# Designing an antibody Fv against a Phd/YefM family antitoxin

Target, a type II toxin-antitoxin system Phd/YefM family antitoxin: MTSKTEINARLEFWREALKALRKAYLALLDGGVKSYTLKDRELTLLDMPSLMKEIKEAEQKVDELKALASGGSRRKAVAVIPRDW

Starting Fv, numbered sequentially along each chain: VH: EVQLQESGPSLVKPSQTLSLTCSVTGDSDNGGVWSWIRKFPGNKLEYMGYITIDGFIEYHPSLKSRISITRDTSKNQHYLQLSSVTTEDTATYYCANYGQGYWGEGTLVTVSA VL: DIVLTQSPATLSVTPGDSVSLSCRASQSVDKDLHWYQQKSHESPRLLIKYVSQRLSGIPSRFSGSGSGTDFTLSINSVETEDFGMYFCQQRDDWPYTFGGGTKLEIK

Modelled complex:
Amino acid sequence: MTSKTEINARLEFWREALKALRKAYLALLDGGVKSYTLKDRELTLLDMPSLMKEIKEAEQKVDELKALASGGSRRKAVAVIPRDW
Amino acid sequence: EVQLQESGPSLVKPSQTLSLTCSVTGDSDNGGVWSWIRKFPGNKLEYMGYITIDGFIEYHPSLKSRISITRDTSKNQHYLQLSSVTTEDTATYYCANYGQGYWGEGTLVTVSA
Amino acid sequence: DIVLTQSPATLSVTPGDSVSLSCRASQSVDKDLHWYQQKSHESPRLLIKYVSQRLSGIPSRFSGSGSGTDFTLSINSVETEDFGMYFCQQRDDWPYTFGGGTKLEIK
Repeated sequence: MTSKTEINARLEFWREALKALRKAYLALLDGGVKSYTLKDRELTLLDMPSLMKEIKEAEQKVDELKALASGGSRRKAVAVIPRDW
Repeated sequence: EVQLQESGPSLVKPSQTLSLTCSVTGDSDNGGVWSWIRKFPGNKLEYMGYITIDGFIEYHPSLKSRISITRDTSKNQHYLQLSSVTTEDTATYYCANYGQGYWGEGTLVTVSA
Repeated sequence: DIVLTQSPATLSVTPGDSVSLSCRASQSVDKDLHWYQQKSHESPRLLIKYVSQRLSGIPSRFSGSGSGTDFTLSINSVETEDFGMYFCQQRDDWPYTFGGGTKLEIK
């Protein structure tokens, strides 16, 4: 059984990852830059499909860990990407 | 040089769907992120959601069940639909580019019986 | 949701005064904090992005500072055209949020 402290630590990790991934995605699309450096990764518009996949995976992890942190034990049975990915 | 303009009805009855169009002119580059933002009476601003050229969409959690943001790149337009409106949805609605500061003129939508 | 608290709610000044507007976040927003101006009957106008980066065409009397949770917009020698509402915005985490605004008005 994963402790509440471990669940919250994993939740914080995935929340920070999600924030960083979204900033990279939006910065590349919104304008002005040919590349974006994310934790020593240099990302370009060519990386957008993998970046979008990473974002959706991070969203799923955050949702799962929020449920565990609130005392819920159920995993969502339905896909967590109802909005185009 | 990029210009955004909202259009749609200024009066909507409760329980109906509010539908607005944002038309983008000037720069022909369709890259970027298009947003809908509303300002309530009393100066409260709410970032309703955005859509990207790749079709990635985010909606404000409080609106998720009744909001739809879509785009038509051939017309250089994006759209807001907000269903089941109440008087609390009365606001000035803006379309905007996400991070470069281009805003439409805004359109006041009043929800009233 | 990240709450942005702006203070004061209203700031009454005479043209030529220098002022500071405060924005405090309920959690760190790093440097993803932006400032908008909205004059009566106009749309918001982005003044400063990423805490301190003025947009092209914004007068140098506007400056921004801060990081993390505490941010300041400074206007050195307010001009009559500066009166209106000022909003801070965070784009660090979804949903993106705005502060409640500071009204800058003539004394």

All structures and binding outcomes here are computed predictions, with no experimental measurement behind them.

## The VH loops and the target's helical face

Introducing VH Y50W/I57D is predicted to leave binding intact. In CDR-H2, VH Trp50 rests on target Leu26 just as tyrosine does, so another aromatic ring appears to serve equally well. VH position 57 makes no lasting contact as either isoleucine or aspartate. The starting Fv remains the best design so far.

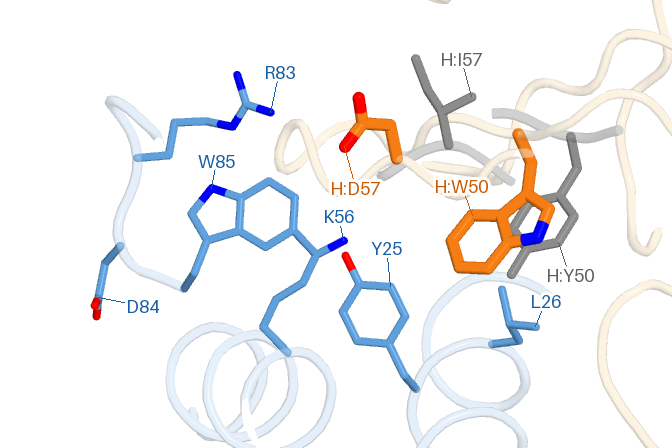
VH Y50W/I57D near target Tyr25, Leu26, Lys56 and Trp85, with old side chains in gray, new ones in orange and target residues in blue. In every panel, a dashed line is a polar contact in that particular model; a bond that most other predictions lack is treated as absent in the text.

The predicted consequence of VH F56E/Q100Y is preserved binding. VH Phe56 lies against target Tyr25 and Ile55. Glutamate keeps Tyr25, trades Ile55 for Met52 and forms a salt bridge with Lys56, but sits near the target's like-charged Glu59. In CDR-H3, VH Tyr100 loses the glutamine's hydrogen bond to the backbone of target Asp30. Gains and losses may cancel, and the pair is not kept.

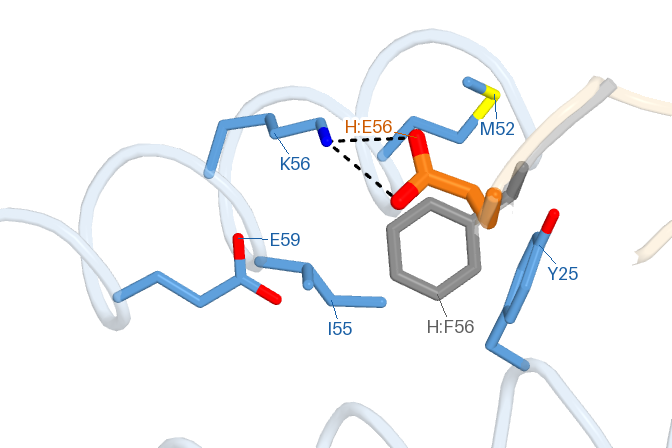
VH F56E with target Tyr25, Met52, Ile55, Lys56 and Glu59.

With VH T52H and VL Y96L, predicted affinity falls far below that of the best design so far. VH Thr52 hydrogen-bonds to target Tyr25 and nestles against Tyr25 and Leu29, while VL Tyr96 covers target Leu26. The substituted Fv cannot be placed reliably on the target. Histidine may be too bulky for the threonine's niche, but either substitution could be responsible, and both are dropped.

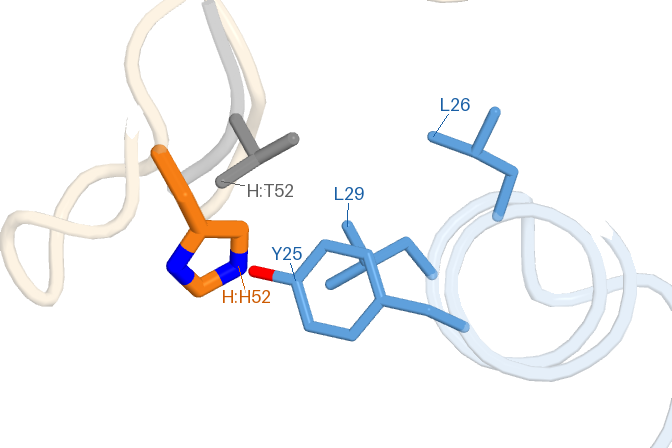
VH T52H with target Tyr25, Leu26 and Leu29.

There is reason to expect that VH Y98A makes binding neither stronger nor weaker. The CDR-H3 tyrosine leans on target Asp30, which alanine only grazes. VL Tyr96 also loses contact with target Leu26, while VH Glu58 moves clear of target Glu59. The ring at VH position 98 seems dispensable here, but the design is not adopted.

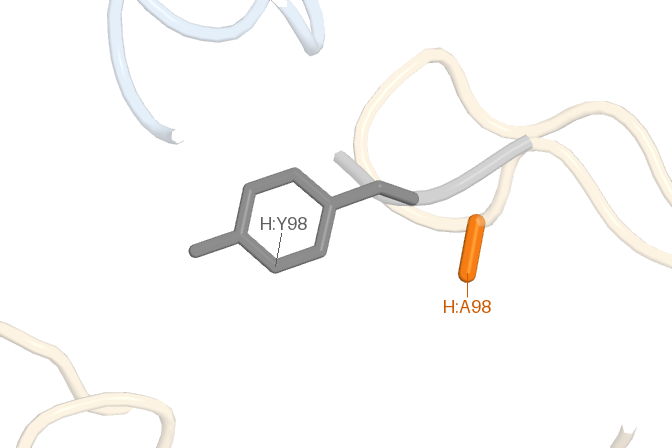
VH Y98A, with the old binder overlaid on the new pose and no target residue near enough to draw.

VH E58D has no appreciable effect on predicted binding. Both acids form a salt bridge with target Arg22, and both lie close to target Glu59. Shortening the side chain apparently preserves attraction and repulsion alike, so the starting Fv stands.

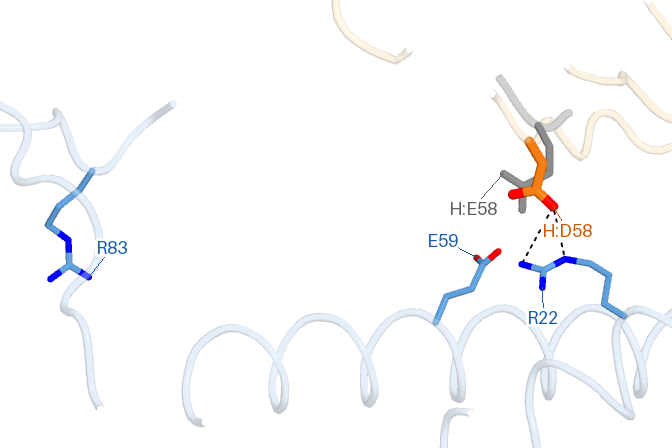
VH E58D with target Arg22, Glu59 and Arg83.

Introducing VH G32K/E58S is expected to raise binding. In CDR-H1, VH Gly32 hardly reaches target Leu29, whereas lysine, with its long hydrocarbon stem, lies against it. VH Ser58 gives up the salt bridge with target Arg22 but also removes the charge beside target Glu59. Added packing, relieved repulsion or both could explain the gain. The pair carries forward as the best design so far.

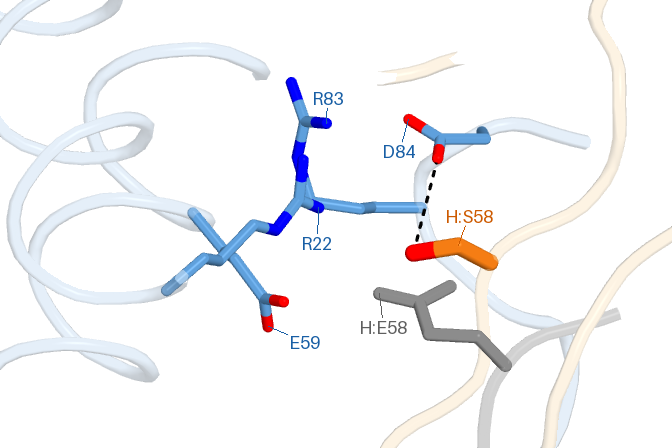
VH E58S with target Arg22, Glu59, Arg83 and Asp84.

## The edges of the interface

The modelled consequence of VH Y50K/G99T is weakened binding. VH Lys50 still touches target Leu26, and VH Thr99 presses on target Asp30, which glycine only brushes in this background. However, VH Phe56 leaves target Ile55 and Lys56, VH residues 56 to 58 engage the target's C-terminal Trp85, and VL Asp92 stops packing against target Lys23. A charge beside leucine or crowding in CDR-H3 might prompt this rearrangement. Neither substitution is kept.

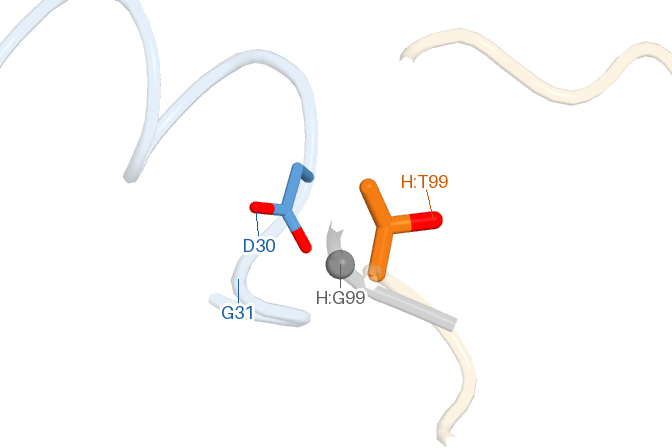
VH G99T with target Asp30 and Gly31.

With VH N30P and VL D93I, predicted affinity is diminished relative to the best design so far. VH position 30 has no persistent contact before or after, although proline could constrain CDR-H1. In CDR-L3, VL Asp93 lies against target Lys19, a natural partner for an acid, and isoleucine loses that contact. VL Asp92 again loses its packing on target Lys23, while VH Phe56 and Tyr59 pick up target Trp85 and Asp84, respectively. These tail contacts apparently do not compensate, and the pair is set aside.

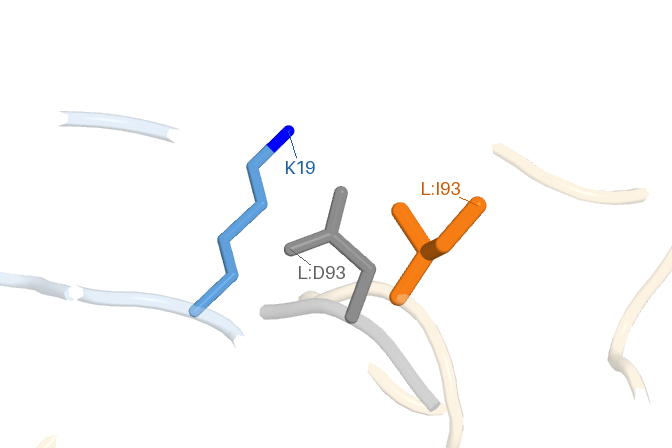
VL D93I with target Lys19.

## The patch around target Tyr25 and Leu26

There is reason to expect that VH D54H makes binding stronger. In the best design so far, VH Asp54 hydrogen-bonds to target Tyr25 and contacts both Tyr25 and Met52. Histidine retains all of this and also reaches target Leu29 and Met48. A ring that can hydrogen-bond probably suits this largely nonpolar patch better than a carboxylate, which is costly to strip of water. Although VL Asp92 loses its packing against target Lys23, VH His54 is carried forward.

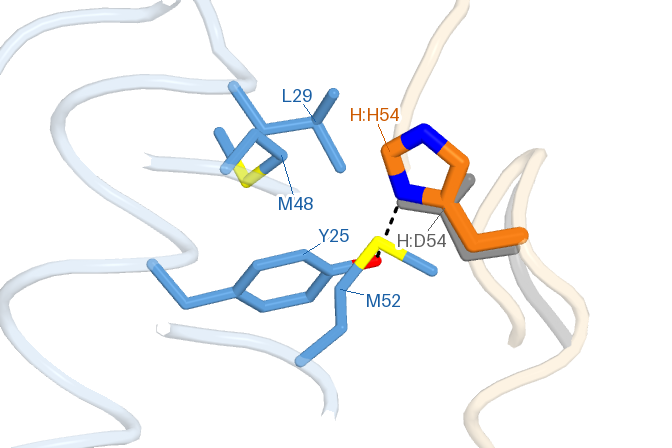
VH D54H with target Tyr25, Leu29, Met48 and Met52.

VH S58E together with VL Y96F improves predicted binding. Where serine scarcely meets target Arg22, the restored VH Glu58 lies along it and forms a salt bridge, now without the close approach to target Glu59. VL Phe96 covers target Leu26 as tyrosine does, minus a hydroxyl that a nonpolar partner may not need. VL Asp92 loses its salt bridge with target Lys19. Either substitution could supply the gain, and both join VH Lys32 and His54 in the best design so far.

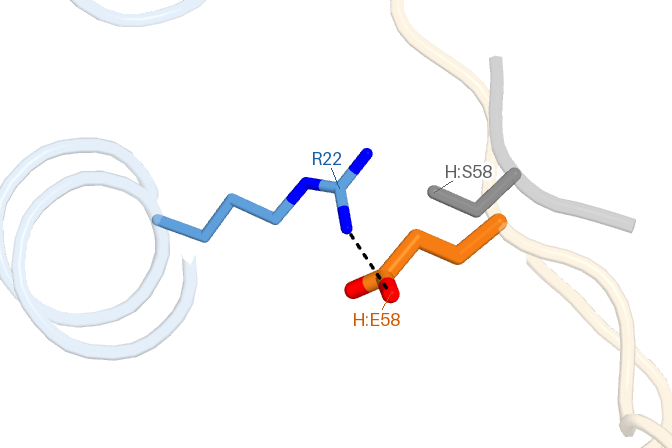
VH S58E with target Arg22.

Introducing VH T52Y/G99N is predicted to lower binding sharply. Beforehand, VH Thr52 fits against target Tyr25 and Leu29, and the backbone of VH Gly99 hydrogen-bonds to target Asp30. Afterwards, no dependable binding arrangement emerges. Both positions gain bulk, so crowding at either is plausible, and the design is discarded.

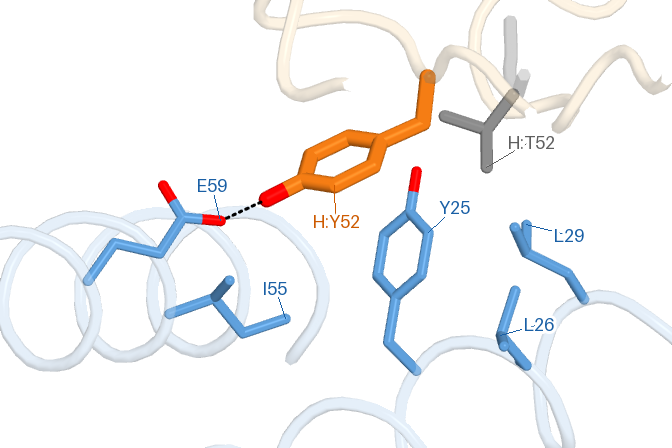
VH T52Y with target Tyr25, Leu26, Leu29, Ile55 and Glu59.

The computed consequence of VH T52F/N97H is greatly weakened binding. VH Phe52 touches target Arg22, Tyr25, Leu26 and Ile55, but lacks the threonine's hydrogen bond to Tyr25. VH His97 loses the asparagine's hydrogen bond to target Asp30. The Fv shifts, bringing VH Gly31 and Ile53 onto target Tyr25 and taking VH Lys32 off target Leu29 and Asp30. This pair is also dropped. Every ring tried at VH position 52 accompanies a large predicted loss, suggesting limited room, though none is tested alone.

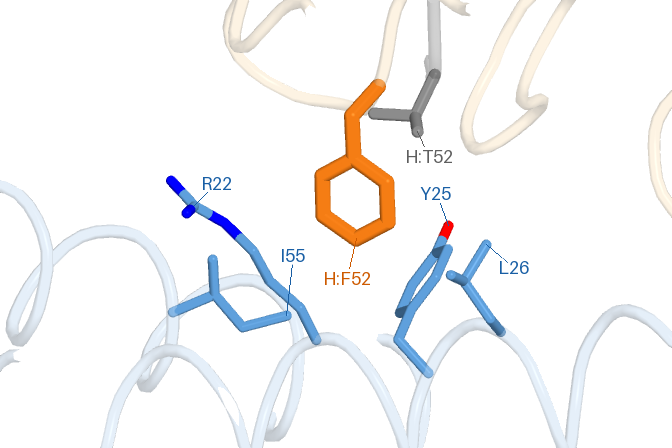
VH T52F with target Arg22, Tyr25, Leu26 and Ile55, the old binder overlaid on the new pose.

## CDR-H1 and the rim of CDR-H2

With VH V33I, predicted affinity drops below that of the best design so far. Both side chains contact target Leu26, Leu29 and Asp30. With isoleucine, however, the backbones of VH residues 32 and 33 no longer hydrogen-bond to target Asp30, and VH Lys32 stops packing against it. One extra carbon seems enough to unseat CDR-H1, even though VL Asp92 regains its salt bridge with target Lys19. Valine stays.

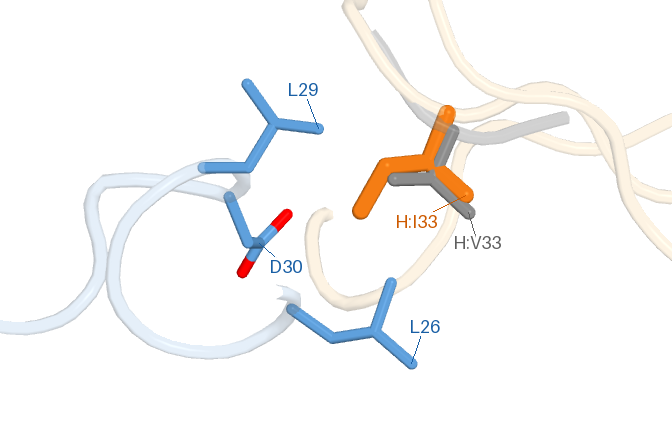
VH V33I with target Leu26, Leu29 and Asp30.

There is reason to expect that VH F56Q makes binding weaker. VH Phe56 now spans target Tyr25, Met52, Ile55 and Lys56, and glutamine keeps only Tyr25. It lacks both the ring's broad nonpolar face and the charge that lets glutamate pair with target Lys56, which may explain the loss. Elsewhere, VH Lys32 loses packing on target Asp30, while VH His54 meets target Met48 and VL Asp92 pairs with target Lys19. The substitution is not kept.

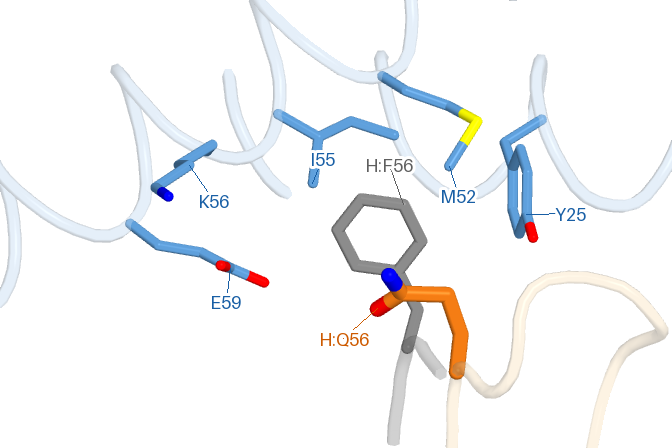
VH F56Q with target Tyr25, Met52, Ile55, Lys56 and Glu59.

VH F56I weakens predicted binding. Isoleucine holds on to target Tyr25 and Ile55 but misses Met52 and Lys56. Hydrophobicity alone therefore seems insufficient, since a short, branched side chain cannot cover the same surface as the ring. Phenylalanine stays.

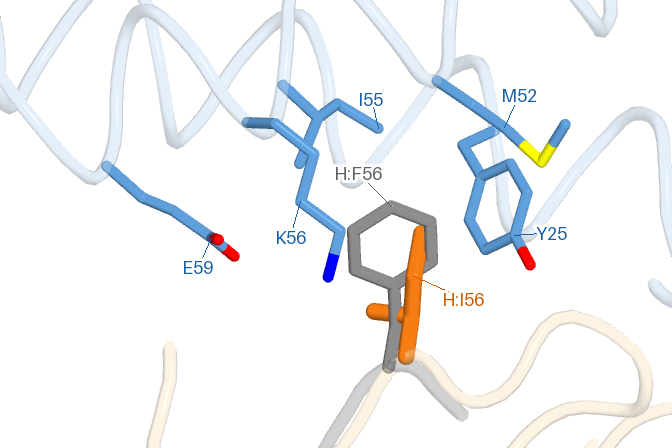
VH F56I with target Tyr25, Met52, Ile55, Lys56 and Glu59.

Introducing VH K32L/F56L is expected to lower binding substantially. VH Leu56, like isoleucine, keeps only target Tyr25 and Ile55. VH Leu32 still contacts target Leu29 and Asp30, but loses the backbone hydrogen bond to Asp30, along with a positive charge that may suit that acidic neighbor. Losses in both loops probably add up, although their shares are unknown. Both substitutions are dropped.

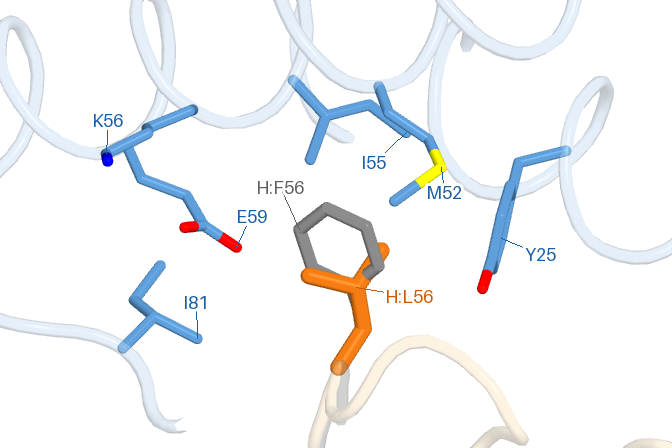
VH F56L with target Tyr25, Met52, Ile55, Lys56 and Glu59.

The predicted consequence of VH E58Y is weakened binding. Tyrosine still lies against target Arg22 and adds a hydrogen bond to target Glu59, and VL Asp92 recovers its salt bridge with target Lys19. These gains apparently do not make up for losing the glutamate's salt bridge with target Arg22 in this background, so VH Glu58 is retained.

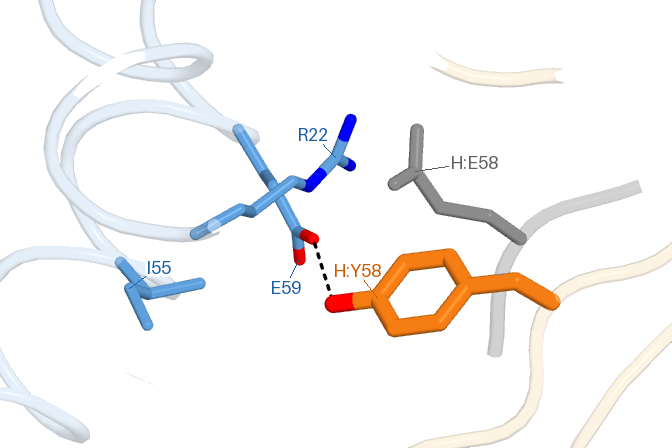
VH E58Y with target Arg22, Ile55 and Glu59.

## What this target wants from a binder

The best design overall carries VH G32K/D54H and VL Y96F, with VH position 58 back at its original glutamate. It has a confidently modelled interface and is predicted to bind far better than the starting Fv.

Its sequence: VH: EVQLQESGPSLVKPSQTLSLTCSVTGDSDNGKVWSWIRKFPGNKLEYMGYITIHGFIEYHPSLKSRISITRDTSKNQHYLQLSSVTTEDTATYYCANYGQGYWGEGTLVTVSA VL: DIVLTQSPATLSVTPGDSVSLSCRASQSVDKDLHWYQQKSHESPRLLIKYVSQRLSGIPSRFSGSGSGTDFTLSINSVETEDFGMYFCQQRDDWPFTFGGGTKLEIK

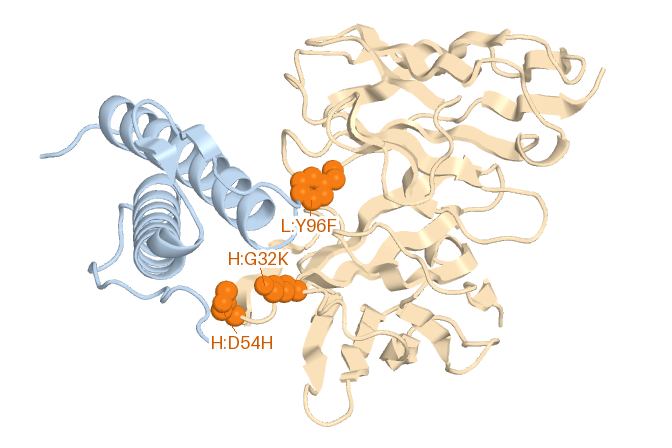
The final complex, with the target in pale blue, the binder in pale orange and side chains that differ from the start as orange spheres.

The predictions favor close coverage of the target's Tyr25, Leu26, Leu29, Met52 and Ile55. That means small side chains at VH Val33 and Thr52, a hydrogen-bonding ring at VH His54, a broad aromatic face at VH Phe56, and aromatic residues at VH position 50 and VL position 96. Of the retained substitutions, only VH D54H shows its predicted benefit in isolation.

Around this core, the predictions favor keeping the hydrogen bonds to target Asp30 from the VH Asn97 side chain and the backbones of VH Lys32, Val33 and Gly99. Acids suit the basic residues of the target helix: VH Glu58 pairs with target Arg22, VL Asp32 and Asp92 with target Lys23, and VL Asp93 with target Lys19.

The predictions argue most directly against isoleucine at VH position 33, glutamine or isoleucine at VH position 56, and tyrosine at VH position 58. On evidence from paired substitutions only, they also discourage rings at VH position 52 and added bulk at VH position 99.